Student: The target is a thioredoxin-dependent peroxiredoxin from Alphaproteobacteria: MREGLRLPSVELPATTGGSIDLSTLEERALLVLYPWTGRPGTPNPPRWDDIPGAHGSTPELEGFRDSAERFENAGIAIFGLSRQDTAWQRELAERLSLSFPLLSDVDDKLWPALGAPTFETGGEIYLKRATLLVENGQVAAVFADIADPAGHATDLLQRLLG

The starting nanobody, numbered sequentially along its chain, is: QVQLVETGGGLVQPGGSLRLSCTASGFTSDIITEYWVRQAPGKGLEWLSGIKPNGGRTSYARSVKGRFTISRDNAKNTLYLQMNSLQPDDTAVYFCVKLTYGREKREPDQYWGQGTQVTVSS

The predicted pose of the binder on its target:
Amino acid sequence: MREGLRLPSVELPATTGGSIDLSTLEERALLVLYPWTGRPGTPNPPRWDDIPGAHGSTPELEGFRDSAERFENAGIAIFGLSRQDTAWQRELAERLSLSFPLLSDVDDKLWPALGAPTFETGGEIYLKRATLLVENGQVAAVFADIADPAGHATDLLQRLLG
Amino acid sequence: QVQLVETGGGLVQPGGSLRLSCTASGFTSDIITEYWVRQAPGKGLEWLSGIKPNGGRTSYARSVKGRFTISRDNAKNTLYLQMNSLQPDDTAVYFCVKLTYGREKREPDQYWGQGTQVTVSS
């Protein structure tokens, strides 16, 4: 993932219904890449505790939910992205009352063209945690190495709005 | 050495059909997915269609659904794109892509063919 990368034209299913193609957005957007979210009573993927950065997607998304109005007032849309299917993402979006779409890359349409790094466990791959600022169909900034997923949205507000 | 070779491109009249082939060799890692993308002159990449291995789910971009069909022949290790009802705006270089597992210490394993030109012109 690099600044200046042009987003491909792909349609991804969204928790809000229908499909979204980020390459056609006219406003600025944050694309929040996250590995995986669980459900109450569902075990984590194998070796999850041993993989750096695997944990934290639910509190990360809660942080963006809590800051969503401030991003919206600044003209910045929010989108989550993972390889989970839309049905799985919708359960979380409803349970957390997310105000922004989660996009499913279960069909591997977008992440390869972004050059997004992944990790593998239990025979499945997961997107490494990162956030892209997208402007005019291009990557304007890359935020990786996120040490505090729960505080990430607040950190981005400070960096971007200052 | 992994190689992908696309064939089947060419010049066709509007409304015509072409069948693209992508023959693979040298793969030792498990394939995550296979897909076709195109790049029209002066444009960015457009994802067209994908297929999961072992008879898994197929999917299509809205722009080609109903006109294009992705398939594969496991015995020949060949990926196909049947393109029907071609229009001038389908003119592009068409690439096949195969994904394998990426590694944290290495870049993701993506394999691209060199592309085959499709030109739709009356």
């Amino acid at each position: 993932m690099r600044e200046g990368l042009r987003l491909p034209s792909v349609e991804l299913p969204a928790t809000t219904g229908g499909s979204i193609d980020l390459s056609t957005l006219e406003e600025r957007a944050l694309l929040v890449l996250y590995p995986w979210t669980g459900r109450p009573g569902t075990p984590n993927p194998p070796r999850w505790d041993d993989i750096p950065g695997a944990h934290g997607s639910t509190p990360e998304l809660e942080g963006f939910r809590d800051s969503a109005e401030r991003f919206e007032n600044a003209g910045i849309a929010i989108f989550g992205l993972s390889r989970q299917d839309t049905a799985w993402q919708r359960e979380l979006a409803e349970r957390l009352s997310l105000s922004f779409p989660l996009l499913s890359d279960v069909d591997d349409k977008l992440w390869p063209a972004l050059g997004a790094p992944t990790f593998e466990t239990g025979g499945e791959i997961y997107l490494k945690r990162a956030t892209l600022l997208v402007e005019n169909g291009q990557v304007a900034a890359v935020f990786a190495d996120i040490a505090d997923p729960a505080g990430h949205a607040t950190d981005l507000l400070q960096r971007l709005l200052g | 050495q992994v190689q992908l070779v696309e064939t089947g491109g060419g010049l066709v009249q509007p409304g015509g059909s072409l069948r693209l082939s992508c023959t693979a060799s040298g793969f030792t890692s498990d394939i995550i997915t296979e897909y076709w993308v195109r790049q029209a002159p002066g444009k960015g990449l457009e994802w067209l269609s994908g297929i999961k291995p072992n008879g898994g789910r197929t999917s299509y971009a809205r722009s080609v659904k109903g006109r294009f069909t992705i398939s594969r022949d496991n015995a020949k290790n060949t990926l196909y794109l049947q393109m029907n009802s071609l229009q001038p705006d389908d003119t592009a270089v068409y690439f096949c892509v195969k994904l394998t597992y990426g590694r944290e210490k290495r870049e993701p394993d993506q394999y691209w063919g060199q592309g085959t030109q499709v030109t739709v012109s009356s």

Tutor: All the structures and changes in binding here are computed predictions, not measurements.

Student: How does a mutant with R57P and S59K, both in CDR2, fare?

Tutor: The binder's Arg57 forms a salt bridge with target Asp107, while Ser59 only grazes target Asp107 and Lys109. The mutant ranks lower than the start, which remains the incumbent. Pro57 makes no lasting contact, but Lys59 takes over the bridge to Asp107, perhaps making up part of the loss.

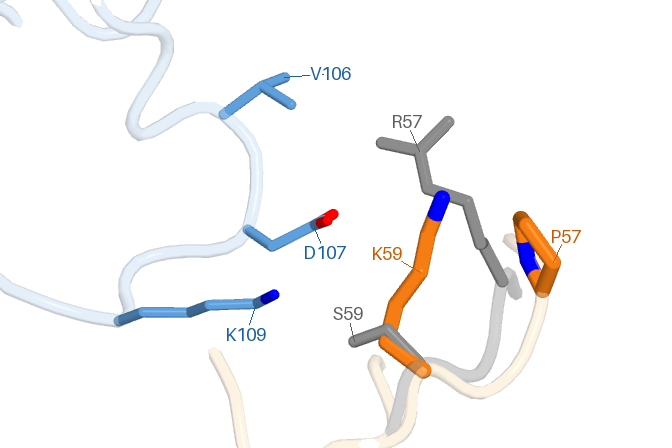
S59K and R57P beside target Val106, Asp107 and Lys109, with old side chains gray, new ones orange and target residues blue. In every panel, a dashed line is a polar contact in that particular model; some don't hold up in repeat predictions, and the text doesn't count them.

Student: What about T33N, R57H, L99W and G102Q?

Tutor: Thr33 in CDR1 rests against target Asp108, and Arg57 pairs with Asp107. In CDR3, Leu99 lies against target Trp111 and Pro112, while Gly102 has no stable contact. Predicted affinity is far lower, and no reliable binding pose emerges. The lost charge or the bulky tryptophan could be responsible, but neither is isolated.

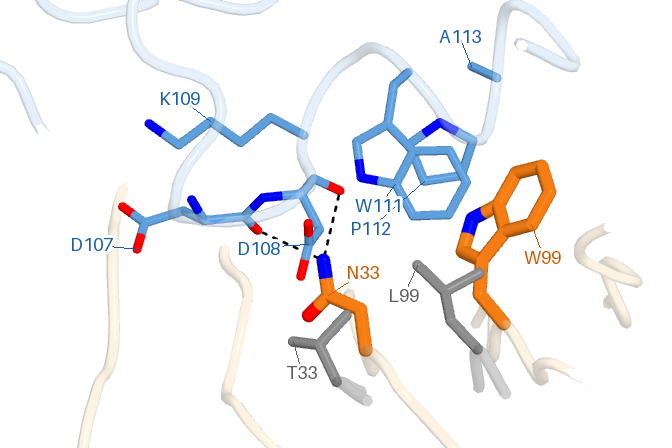
L99W and T33N near target Asp108, Trp111 and Pro112.

Student: And T33I, Y35F, K52S and G102P?

Tutor: Besides Thr33 and Gly102, this changes Tyr35 in CDR1, which brushes target Asp108 and Pro112, and Lys52 in CDR2. That lysine forms a salt bridge with target Asp108 and a hydrogen bond to the backbone of target Val106, close to the target's positive Arg83. The mutant ranks far lower and cannot be placed with confidence. Serine is probably too short to replace lysine's contacts, though the other mutations may contribute.

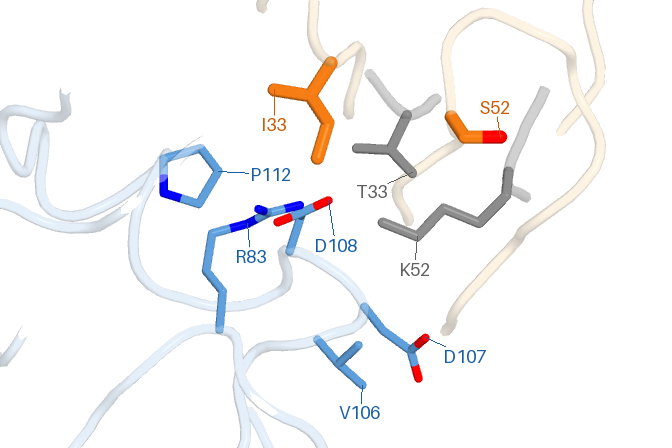
T33I and K52S near target Arg83, Val106 and Asp108.

Student: What does L99R do alone?

Tutor: It replaces the leucine lying against target Trp111 and Pro112, and is predicted to weaken binding greatly. There is no dependable pose to inspect, but those largely nonpolar rings are likely a poor setting for a charged side chain.

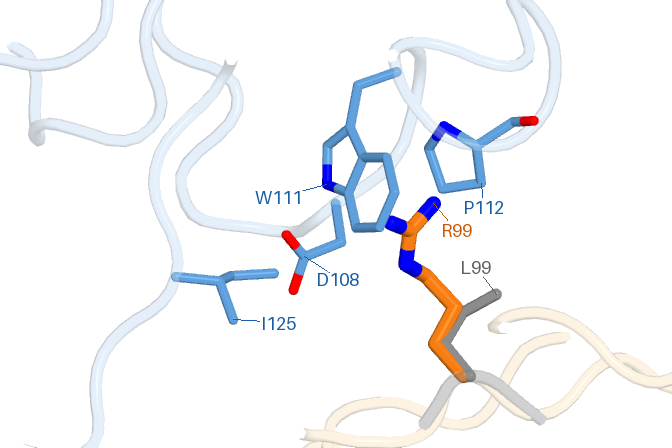
L99R laid onto the earlier pose, near target Trp111 and Pro112.

Student: How about T33A, R57F, S59M and Y101W?

Tutor: Thr33, Arg57 and Ser59 face the target loop from Asp107 to Lys109. Tyr101 in CDR3 leans on target Glu120 and Ile125 and hydrogen-bonds to the backbone of Gly123. Predicted affinity decreases sharply, leaving the pose uncertain. Nonpolar replacements may deprive that charged loop of partners, and the tryptophan's share is unknown.

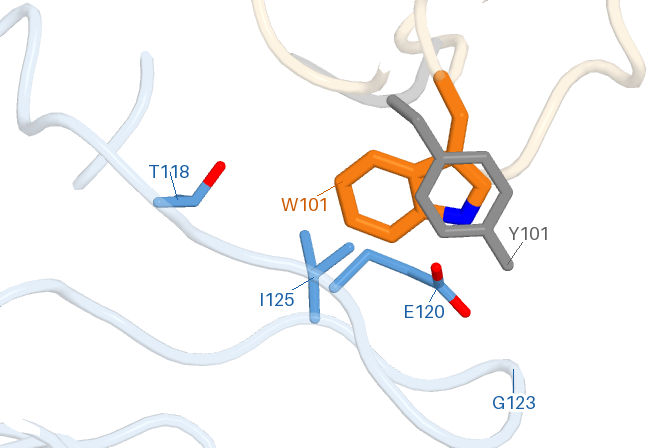
Y101W laid onto the earlier pose, near target Glu120, Gly123 and Ile125.

Student: What happens with I32L, T33L, Y35K and R57E?

Tutor: Ile32 in CDR1 touches target Ile125, Thr33 and Tyr35 sit by target Asp108, and Arg57 bridges to Asp107. This mutant ranks far lower, with no trustworthy pose. One plausible cause among the four is Glu57, which would turn attraction to Asp107 into repulsion.

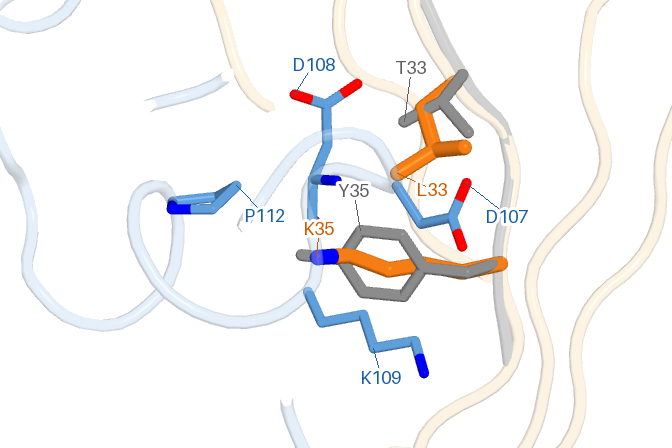
Y35K and T33L laid onto the earlier pose, near target Asp108 and Pro112.

Student: And Y35D with S59D?

Tutor: Both original residues make only light contact, Tyr35 with target Asp108 and Pro112, and Ser59 with target Asp107 and Lys109. Predicted affinity is much lower, and the pose is unresolved. Adding two acids near the target's aspartates may be costly, or the nanobody may need the tyrosine ring.

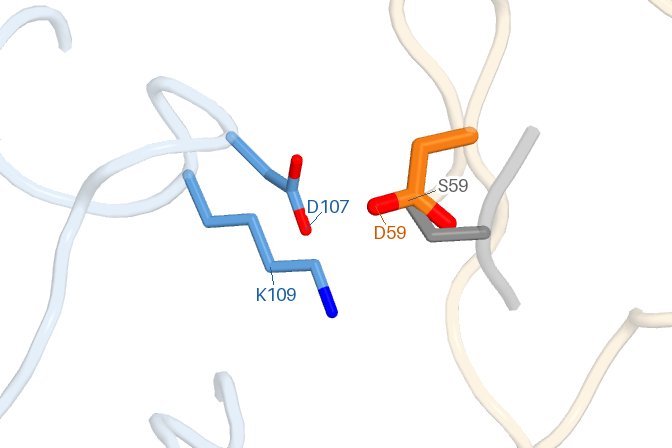
S59D beside target Asp107 and Lys109.

Student: What about K52V by itself?

Tutor: Lys52 links to target Asp108 and the backbone of target Val106. With valine there, predicted affinity decreases steeply and no convincing pose remains. Valine's side chain can make neither link, which suggests that lysine's reach and charge help anchor the interface.

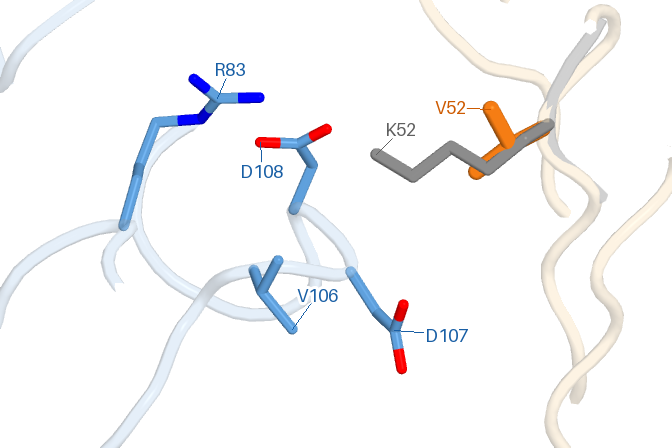
K52V laid onto the earlier pose, near target Arg83, Val106 and Asp108.

Student: And K52R?

Tutor: The same links to target Asp108 and Val106 are at stake, and the mutant ranks lower. Arg52 keeps both, still near target Arg83, but the binder's Tyr101 loses its hydrogen bond to target Gly123. Keeping the charge seems to preserve the pose, while the larger group may fit less well.

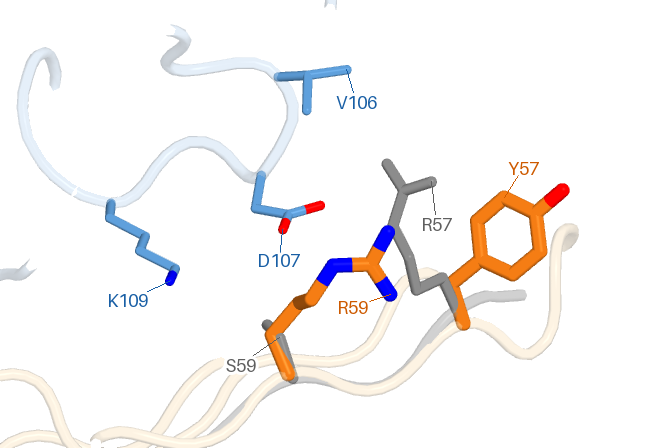
S59R and R57Y laid onto the earlier pose, near target Val106, Asp107 and Lys109.

Student: What of the combination I32T, R57Y, S59R and G102A, which comes just before K52R in the series?

Tutor: Ile32 touches target Ile125, Arg57 and Ser59 face target Asp107, and Gly102 has no steady partner. These mutations are predicted to weaken binding greatly, with no reliable pose. Losing the Arg57 salt bridge is a likely contributor, and an arginine at position 59 does not rescue this combination. Like K52R, it leaves the start as the incumbent.

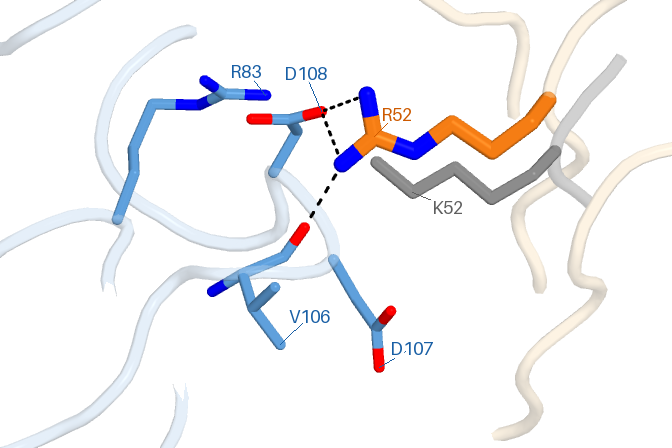
K52R near target Arg83, Val106 and Asp108.

Student: How does S59E fare?

Tutor: Ser59 only grazes target Asp107 and Lys109. Predicted affinity increases, so this mutant becomes the incumbent. The contacts do not explain the gain: Glu59 sits near the like-charged Asp107, and the binder's Thr33 loses its contact with target Asp108.

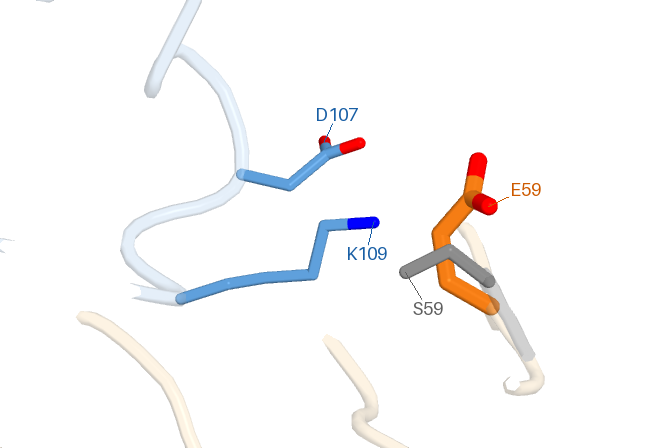
S59E beside target Asp107 and Lys109.

Student: From there, what do E59D, L99Y, Y101W and P108V do?

Tutor: Glu59 is near target Asp107. In this incumbent, Leu99 touches target Asp108, Trp111 and Pro112, Tyr101 touches target Ile125, and the binder's Pro108 in CDR3 meets target Trp111. The mutant ranks lower. Asp59, still near Asp107, bridges to target Lys109, Trp101 contacts target Glu120 and Ile125, and Val108 stays on Trp111. Tyr99, however, keeps only target Pro112, and the binder's Gln110 stops resting on that proline. A poorer fit there may outweigh the added contacts.

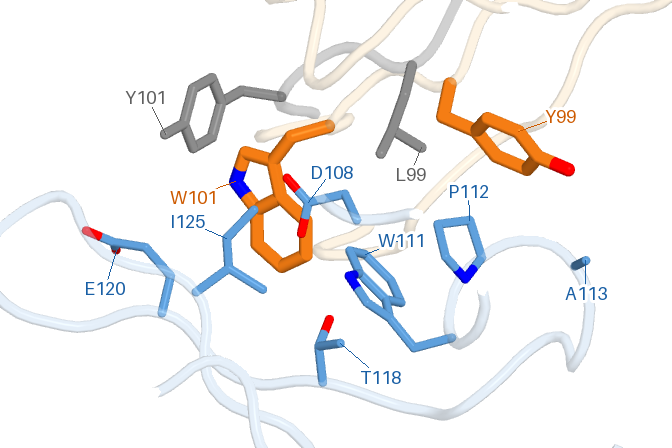
Y101W and L99Y near target Trp111, Pro112, Glu120 and Ile125.

Student: What about R57Y alone?

Tutor: Arg57 still pairs with target Asp107. Predicted affinity is far lower than the incumbent's, and the nanobody has no well-defined placement. This isolates position 57 and suggests that its positive charge matters, since tyrosine cannot form a salt bridge.

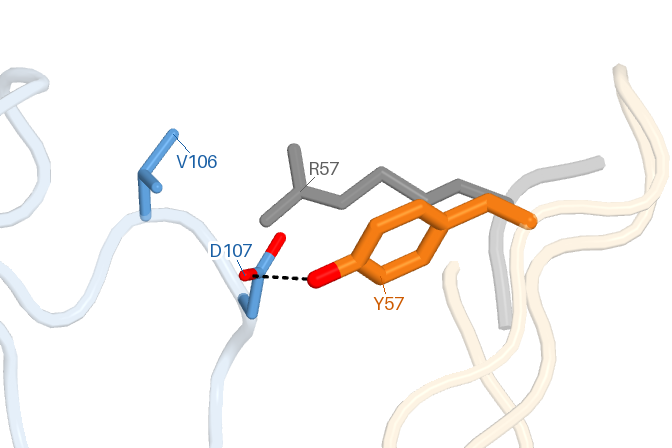
R57Y beside target Val106 and Asp107.

Student: And I32L with R106K?

Tutor: Ile32 rests on target Ile125, and the binder's Arg106 in CDR3 skims target Glu120. The pair is predicted to strengthen binding and joins Glu59 in the new incumbent. Leu32 makes only faint contacts and Lys106 no steady ones. Elsewhere, the binder's Tyr35 settles against target Pro112, and its Arg103 gains contact and a backbone hydrogen bond with target Glu120. The benefit may be indirect, and neither mutation can be credited alone.

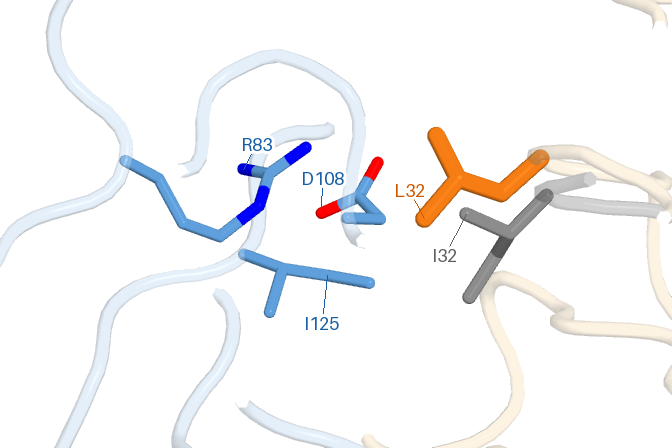
I32L near target Arg83, Asp108 and Ile125.

Student: What happens with D30R, E59S, G102D and P108V?

Tutor: In this incumbent, the binder's Asp30 in CDR1 and Pro108 have no stable contacts. Glu59 now bridges to target Lys109 while staying near Asp107, and Gly102 makes a backbone hydrogen bond to target Glu120. The mutant ranks higher and becomes the incumbent.

The pose shifts, with Val108 nestling against target Trp111 and Ile125, Leu32 meeting Ile125, and Thr33 returning to target Asp108. Arg30 and Ser59 touch the target only lightly, Asp102 has no lasting partner, and the recent Tyr35 and Arg103 contacts disappear. Better nonpolar packing could explain the gain, though P108V is not isolated and also appears in a lower-ranking mutant.

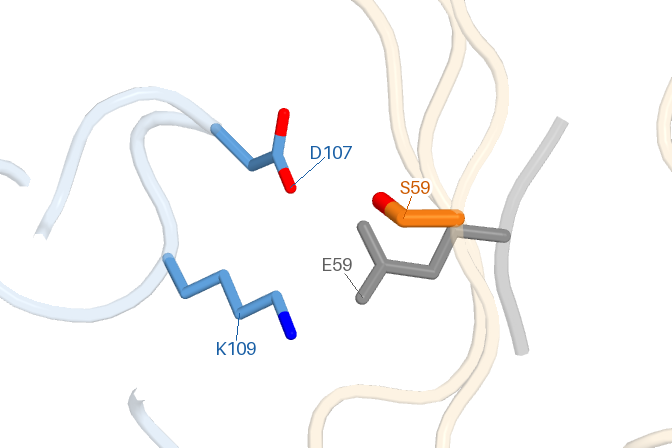
E59S beside target Asp107 and Lys109.

Student: How about T33Q, Y35L, R57Y and Y101E?

Tutor: Thr33 and Tyr35 sit by target Asp108, Arg57 bridges to target Asp107, and Tyr101 lies against target Glu120 and Ile125. Predicted affinity decreases greatly. In a shifted pose, Gln33 and Tyr57 both hydrogen-bond to Asp107, but that salt bridge is gone, and the binder's Lys52 loses its links to target Val106, Asp107 and Asp108. Glu101 also brings a negative charge next to Glu120. The new hydrogen bonds apparently cannot offset these costs.

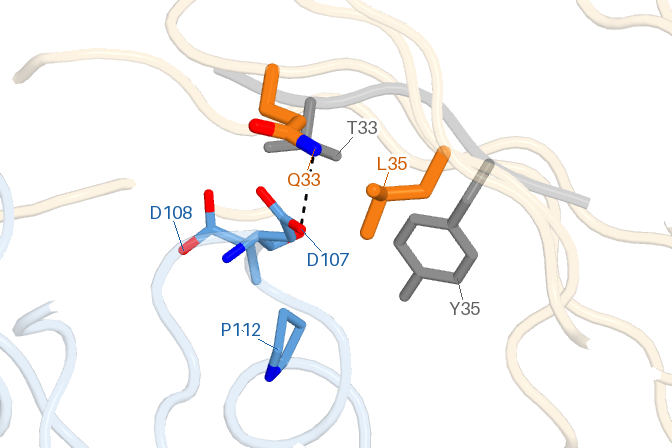
T33Q and Y35L near target Asp107, Asp108 and Pro112.

Student: And R57Y with Y101S?

Tutor: Again Arg57 starts on target Asp107, and Tyr101 on target Glu120 and Ile125. The mutant ranks far lower. Tyr57 hardly reaches Asp107, and Ser101 hydrogen-bonds to Glu120 but leaves Ile125. The binder's Lys52 also loses its hydrogen bond to target Val106. Given the result for R57Y alone, the missing salt bridge probably accounts for much of the drop.

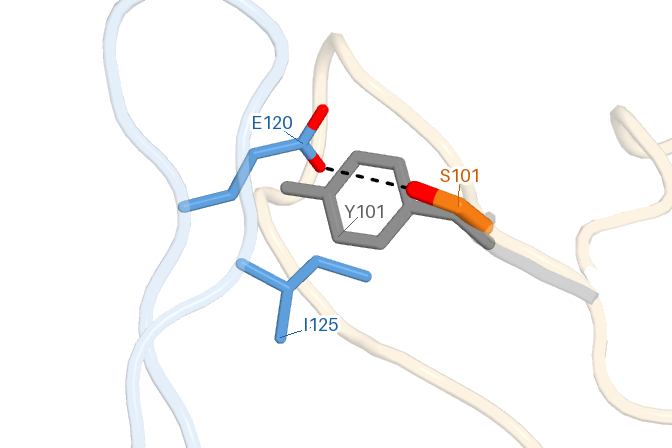
Y101S beside target Glu120 and Ile125.

Student: Which design ranks highest overall?

Tutor: The incumbent carrying D30R, I32L, G102D, R106K and P108V, with position 59 back to serine. Its interface is confidently modelled, and its predicted affinity is far higher than the start's. Its sequence is: QVQLVETGGGLVQPGGSLRLSCTASGFTSRILTEYWVRQAPGKGLEWLSGIKPNGGRTSYARSVKGRFTISRDNAKNTLYLQMNSLQPDDTAVYFCVKLTYDREKKEVDQYWGQGTQVTVSS

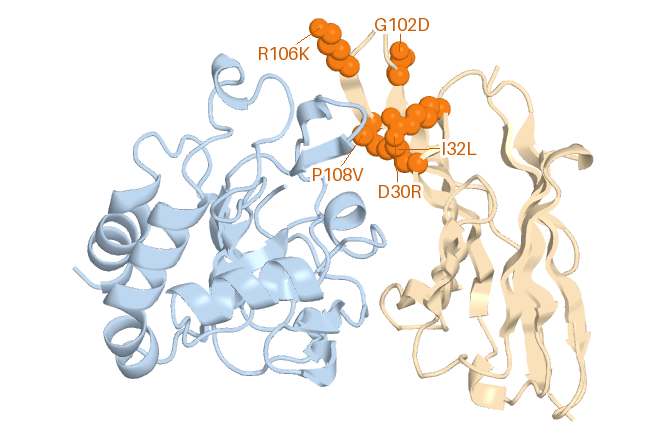
The whole final complex, with the target pale blue, the binder pale orange and side chains that differ from the start as orange spheres.

Student: So what does this target want from a binder?

Tutor: The predictions favor long, positive side chains facing its acidic loop: Arg57 for target Asp107, and Lys52, in preference to arginine, for target Asp108 and the Val106 backbone. They also favor moderately sized nonpolar residues, Leu32, Leu99 and Val108, over the patch formed by target Trp111, Pro112 and Ile125, with Tyr101 spanning target Glu120 and Ile125. The binder's Thr33 rests on target Asp108, and its Gln110 on target Pro112.

The framework contributes too, though no mutant tests it. The binder's Leu45 and Trp47 make backbone hydrogen bonds with target Ser9, and its Arg62 bridges to target Glu11.

The predictions argue against removing the positive charge at binder position 52 or 57, or putting arginine at 99. Large aromatics at 99 and replacements for Thr33, Tyr35 or Tyr101 also look unfavorable, but that evidence comes only from combined mutations.